User: What is the target, and where does the binder sit?

Expert: The target is the regulatory protein GemA. The site is mostly helical, with some flanking loop, and mixes hydrophobic patches with charged side chains. The structures and binding effects described here may be plausible, but all are computed, and none is measured.

User: Here is the target: MAAARHTGGRKPASIRTLWAIAKSEELKLSDEDLHAVVYRETGKESMKKLSQGEINTLARILQNMKDGVQRDVNAKRIDEGGNAQTERQRRKIYALCDALGWNDDPRRLEGFVKRVTHVDRVEWLSIPQCEKVIEGLKAMVARQKKKGEISE

And here is the starting 67-residue minibinder: QSRRRRLFAFFRDNFFDIRQEARQVRNPKPKRRLLRLARRLLELMGKANPAGFARFVRRYPEIVADQ

In silico complex, binder last:
């Protein structure tokens, strides 16, 4: 059963819907870009023979892209490969990295995480591993604040 | 900033996925279309987080230049 089904109000998407989302100010996808999305999802080079189910799926994908440009894509999308139980901890890890000035270099965080936990990706950390990383990052933030180098 | 990082990562992950998929496509027309989409995703990464994109380009110069 499709988890995305809603009751009571959503009109079926149409080919016109796909074009409208693709050409939105947020996405500004070219005609070729939309055909690439269609090909990627369906294997079809043409929109001519899309089923209603394919159209609905494409509309959802395109709408998710549009929403992500305008505002934060729900953190669940980025963390879907991670443990849901650690989502709050991972957000804190990223916030501490922002305070340290590490948010622009994923190798810095990845290297620290690997050294402390031997895990390659933040998304793969367990609850106790996240706690260990958080404590280490907190200590680094505290040290930088005493030197007056962290502005946040 | 954490919101910009999440949006950036969303487009980055899709960029890498689409790039890898395009390498497996034999038909030149859909291949070219996928590569163009990958280029559009790079533009969206830069729009979402310009500082993060500058660092991404520095880390993956060959991949970016190839687009």
């Amino acid at each position: 059963m499709a988890a995305a089904r809603h009751t009571g109000g959503r009109k079926p998407a149409s080919i016109r819907t796909l074009w409208a989302i693709a050409k939105s100010e947020e996405l500004k996808l070219s005609d070729e870009d939309l055909h690439a999305v269609v090909y990627r999802e369906t294997g079809k080079e043409s929109m001519k023979k899309l089923s209603q189910g394919e159209i609905n799926t494409l509309a959802r994908i395109l709408q998710n892209m549009k929403d992500g440009v305008q505002r934060d894509v729900n953190a669940k999308r980025i963390d879907e490969g991670g443990n849901a139980q650690t989502e709050r901890q991972r957000r804190k890890i990223y916030a501490l990295c922002d305070a340290l000035g590490w948010n622009d270099d994923p190798r810095r965080l990845e290297g620290f995480v690997k050294r402390v936990t031997h895990v390659d990706r933040v998304e793969w950390l367990s609850i106790p591993q996240c706690e260990k990383v958080i404590e280490g990052l907190k200590a680094m933030v505290a040290r930088q604040k005493k030197k007056g180098e962290i502005s946040e | 900033q954490s919101r910009r990082r999440r949006l950036f990562a969303f487009f980055r992950d899709n960029f890498f996925d689409i790039r890898q998929e395009a390498r497996q496509v034999r038909n030149p027309k859909p291949k070219r279309r996928l590569l163009r989409l990958a280029r559009r995703l790079l533009e969206l990464m830069g729009k979402a987080n310009p500082a993060g994109f500058a660092r991404f380009v520095r880390r993956y110069p060959e991949i970016v230049a190839d687009q």

What does the replacement I18->T do?

Expert: It is predicted to be very helpful. In binder helix 1, I18 only rests against target R40, whereas threonine hydrogen-bonds to it, so a small polar group probably suits this spot. The binder also shifts: its F10 meets target I61 and its N14 meets M65, while its E21 loses a salt bridge to R40 and its N27 a hydrogen bond to E45. This becomes the best design so far.

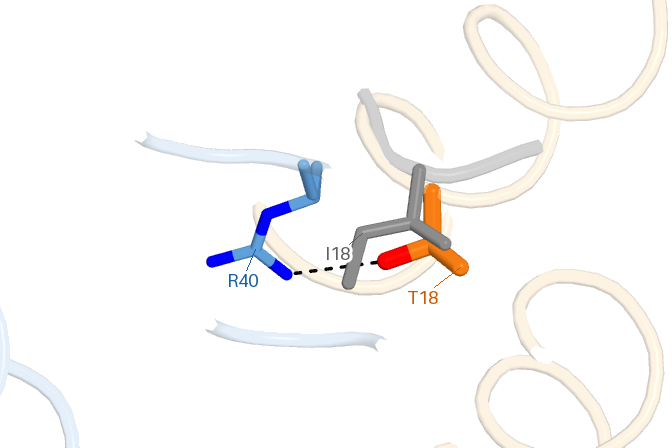
I18->T beside target R40, with the old side chain gray, the new one orange and target residues blue. In every panel, a dashed line is a polar contact in that particular model; the text goes by what most predictions agree on, which may be fewer bonds.

User: What about Q20->L + P30->G?

Expert: The pair is predicted to be very harmful, leaving no reliable docking. Binder Q20 only grazes target D105 and R107, while P30 in helix 2 lies against Y39 and E45. Glycine may lose that packing and loosen the helix, but the two effects cannot be separated.

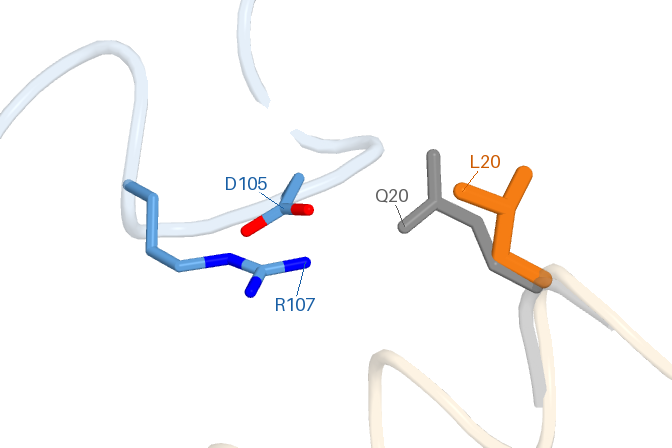
Q20->L near target D105 and R107.

User: And R4->K + R19->L + Q20->N?

Expert: Very harmful, by prediction, and the binder's placement becomes uncertain. All lie in helix 1. R4 touches target V73 and the like-charged R77, R19 brushes D104, and Q20 brushes D105 and R107. These peripheral contacts do not explain so large a loss.

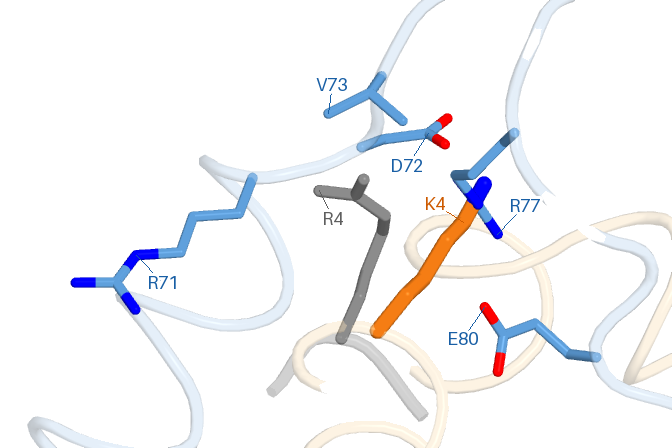
R4->K with target R71, V73 and R77.

User: How does R33->K + L34->M fare?

Expert: This design is predicted to be very harmful, with no dependable binding mode. In helix 2, R33 lies along target H35 and A36 and forms a salt bridge with E32, while L34 fits against A36, Y39 and R40. Charge and hydrophobicity are preserved, so shape may matter at one or both positions.

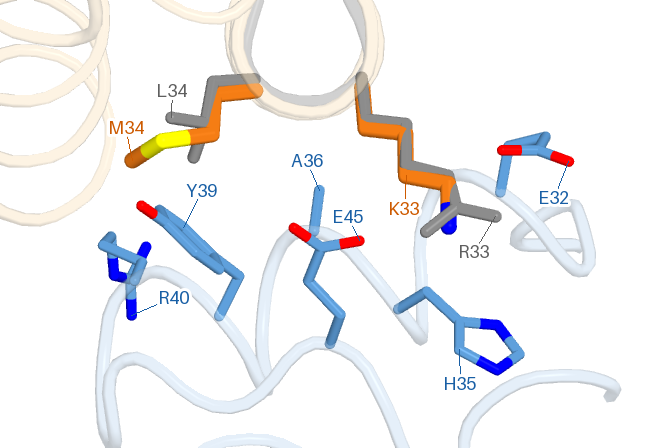
R33->K + L34->M facing target E32, H35, A36, Y39 and R40.

User: What happens with R3->E?

Expert: The replacement is predicted to be helpful, and it is carried forward. R3 in helix 1 sits near target R71, so removing it may relieve repulsion in this pose. Glutamate finds no lasting partner, and as the binder moves, its R36 loses a hydrogen bond to target S30.

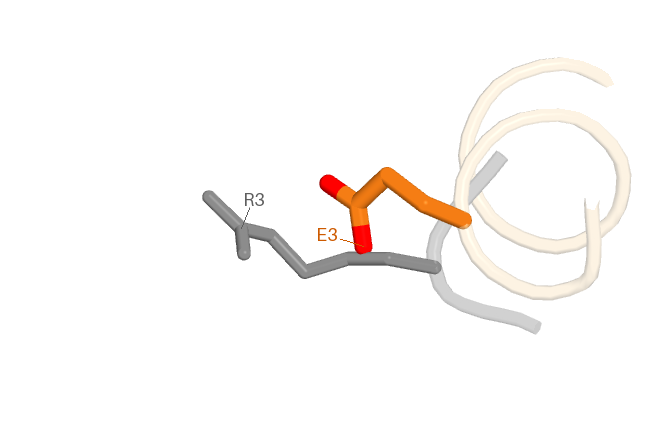
R3->E, with no target residue close enough to draw.

User: And L41->Y?

Expert: It is predicted to be very harmful. L41 in helix 2 nestles against target M65, and with tyrosine no convincing complex forms. The larger ring and its hydroxyl probably fit this hydrophobic spot poorly.

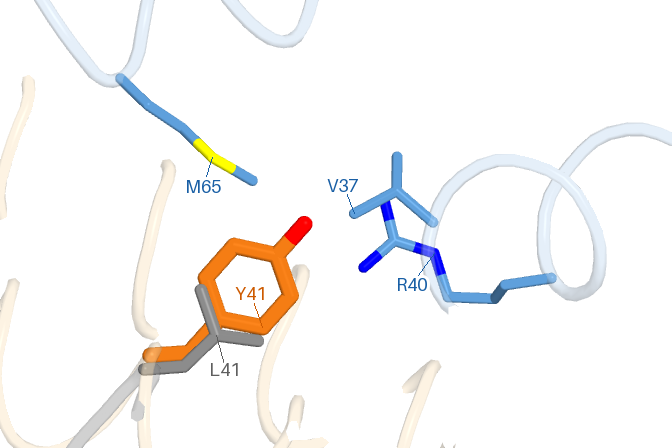
L41->Y among target V37, R40 and M65.

User: What does F11->I + R33->Q do?

Expert: Together they are predicted to be helpful, and both are kept. In helix 1, isoleucine retains phenylalanine's contacts with target M65 and G68 but not V69. Glutamine gives up the E32 salt bridge and only skims E32 and A36. Binder L7 now reaches target D67, while P30 leaves E45 and L41 leaves M65. The shifted binder may sit better overall, but neither replacement can be credited alone.

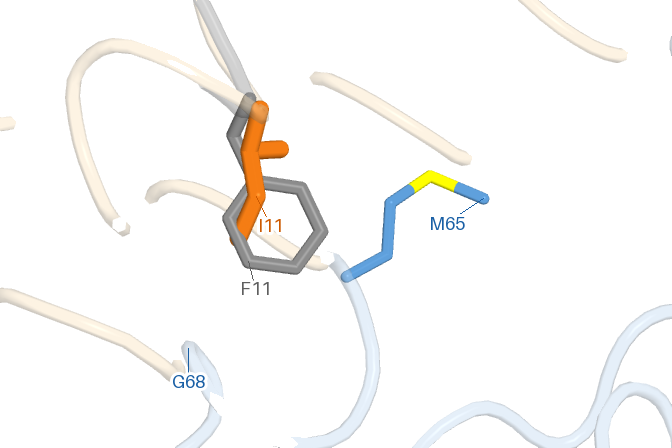
F11->I against target M65 and G68.

User: How about Q33->W + L44->V + R58->Y?

Expert: The combination is predicted to be very harmful, and the docking becomes unreliable. Binder Q33 has little contact, and R58 in helix 3 has nothing steady. L44 in helix 2 touches target L27 and V69. Valine may be too short for that, or tryptophan too bulky near A36.

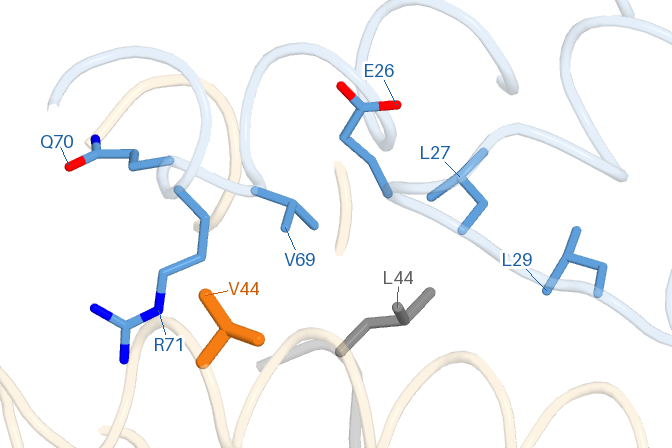
L44->V near target L27 and V69.

User: And T18->D?

Expert: Very harmful is the prediction, with no trustworthy placement. Binder T18 hydrogen-bonds to target R40, and aspartate might seem a natural partner for arginine. Since threonine beats both isoleucine and aspartate, the position seems to favor a neutral hydrogen-bonding group.

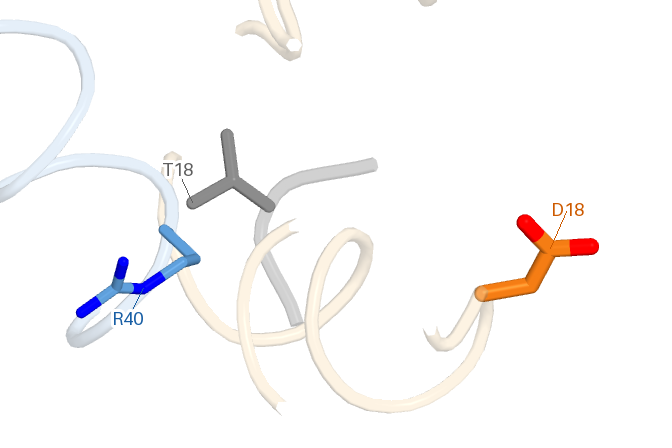
T18->D beside target R40.

User: What does E3->R do in this design?

Expert: It is predicted to be harmless, with no real gain, so E3 stays. Glutamate has no steady contact, and arginine just grazes target D67 in a shifted pose. Given the earlier benefit of the opposite replacement, the effect here apparently depends on the rest of the binder.

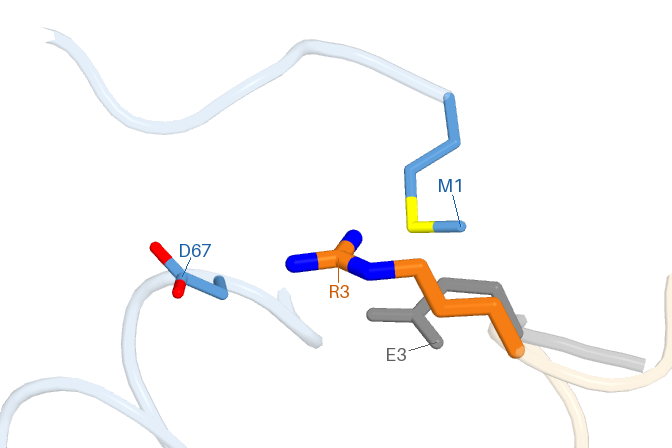
E3->R with target M1 and D67.

User: What about E21->Q?

Expert: This is predicted to be helpful and joins the best design so far. Both side chains lie against target R40 from helix 1, but glutamine's amide can also donate a hydrogen bond to the R40 backbone, which may explain the gain. Binder D17 now forms a salt bridge with R40, though it also nears the like-charged E41.

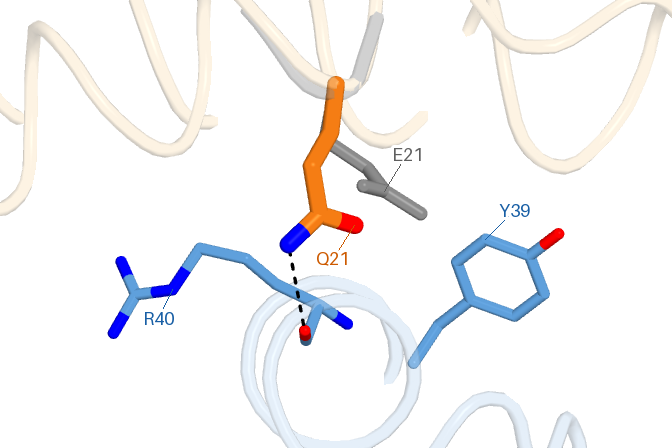
E21->Q next to target Y39 and R40.

User: And D17->T + A48->L?

Expert: They are predicted to be very harmful. Threonine still touches target R40 and removes the repulsion with E41, but it loses the salt bridge. In helix 2, leucine presses on target G68 and V69, which alanine only brushes, and binder L44 loses target L27. The lost charge pair, the added bulk or both could be responsible.

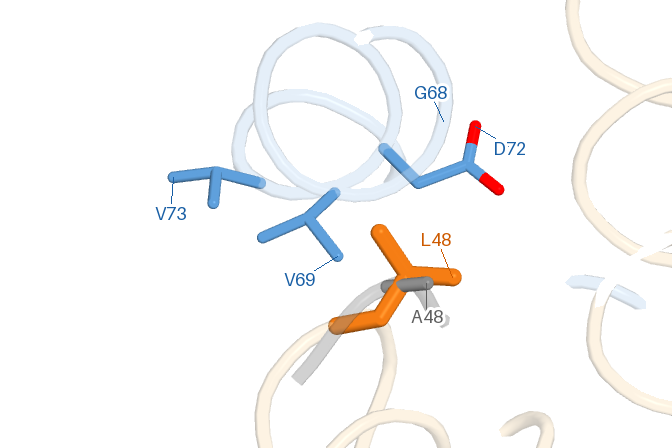
A48->L by target G68 and V69.

User: How does P30->Y fare?

Expert: The prediction is harmless, about level with the best design so far, which keeps P30. Tyrosine preserves proline's contact with target Y39 and adds packing and a hydrogen bond with E45, while binder L41 regains target M65. More contacts do not necessarily make a better design.

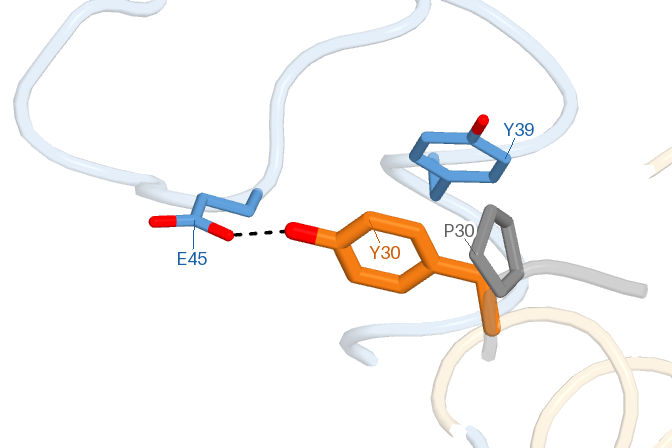
P30->Y with target Y39 and E45.

User: What about E3->R + Q33->R + A51->R?

Expert: The set is predicted to be helpful and is carried forward. R3 forms a salt bridge with target D67, where glutamate has no partner. R33 lies against H35 and A36, a fuller contact than glutamine's. Position 51 in helix 3 has no steady contact before or after. Since E3->R alone is neutral in an earlier design, the gain may need the other replacements or the shifted pose.

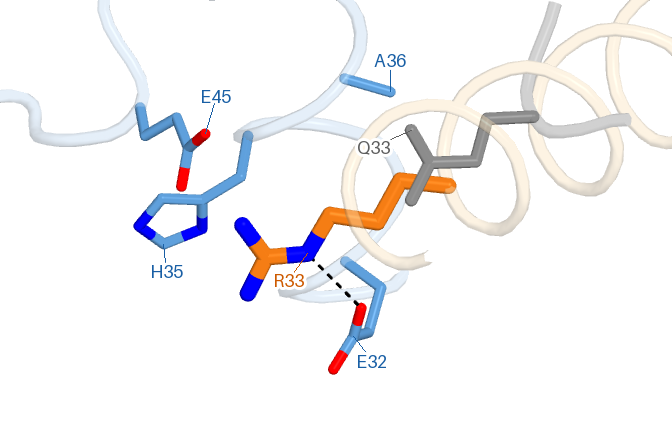
Q33->R near target E32, H35 and A36.

User: And V25->Y?

Expert: It is predicted to be very harmful, leaving the complex poorly defined. V25, in the loop between binder helices 1 and 2, scarcely meets target Y39. A large ring might crowd that residue or disturb the loop, though so light a contact settles little.

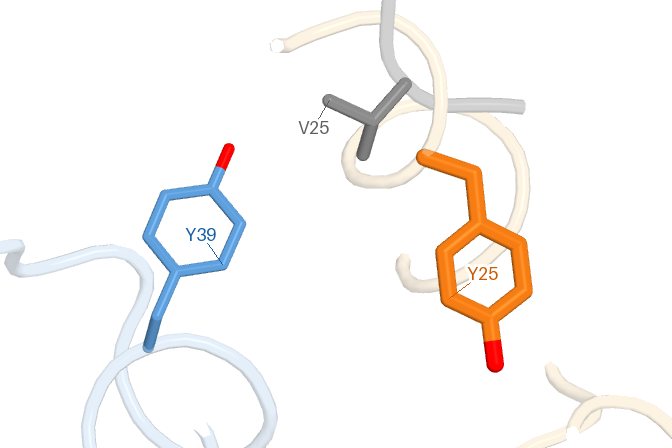
V25->Y near target Y39.

User: What does F10->A + L37->Q + R51->I do?

Expert: This design is predicted to be very harmful, with no credible docking. Binder F10 covers target I61, N64 and M65, L37 sits on A36 and V37, and R51 has no steady partner. Removing the ring and making position 37 polar probably strips away hydrophobic packing, although no replacement is isolated.

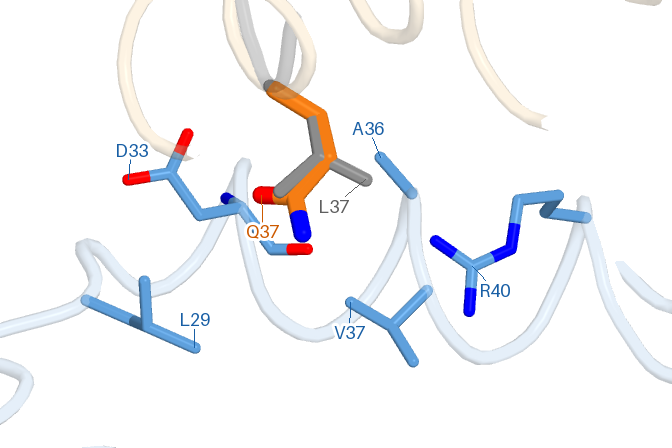
L37->Q with target D33, A36, V37 and R40.

User: Which design is best overall?

Expert: The one produced by E3->R + Q33->R + A51->R: QSRRRRLFAFIRDNFFDTRQQARQVRNPKPKRRLLRLARRLLELMGKANPRGFARFVRRYPEIVADQ

Its net changes from the start are F11->I + I18->T + E21->Q + A51->R. It is predicted to be far better than the starting design, with a confidently modelled interface.

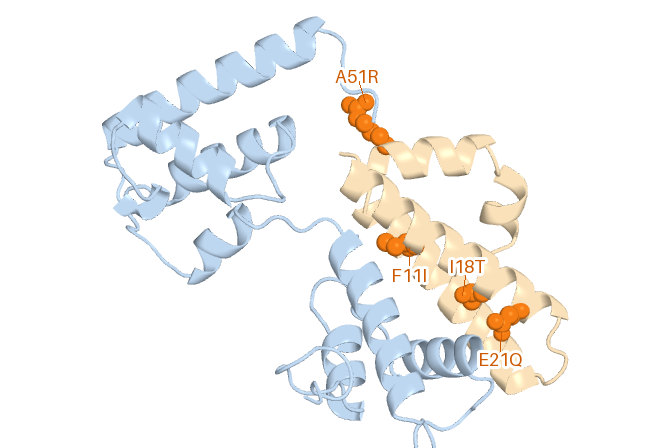
The final complex, with the target pale blue, the binder pale orange and side chains that differ from the start as orange spheres.

User: So what does this target want from a binder?

Expert: The predictions favor polar partners around target R40. Neutral hydrogen-bonding side chains at binder positions 18 and 21 have the clearest support, with N14 and the acidic D17 alongside.

They also favor hydrophobic packing: binder L7, F10 and I11 along the target stretch from I61 to G68, L34 and L37 around target A36, and L44 on target L27 and V69. Much of this evidence comes from combined replacements. At the charged rim, binder R3 pairs with target D67, and binder R32 and R36 with target E32, while positions 3 and 33 can vary with context.

The predictions argue against aspartate at binder position 18, against tyrosine at 25 or 41 and, less certainly, against shrinking the hydrophobic side chains or making them polar.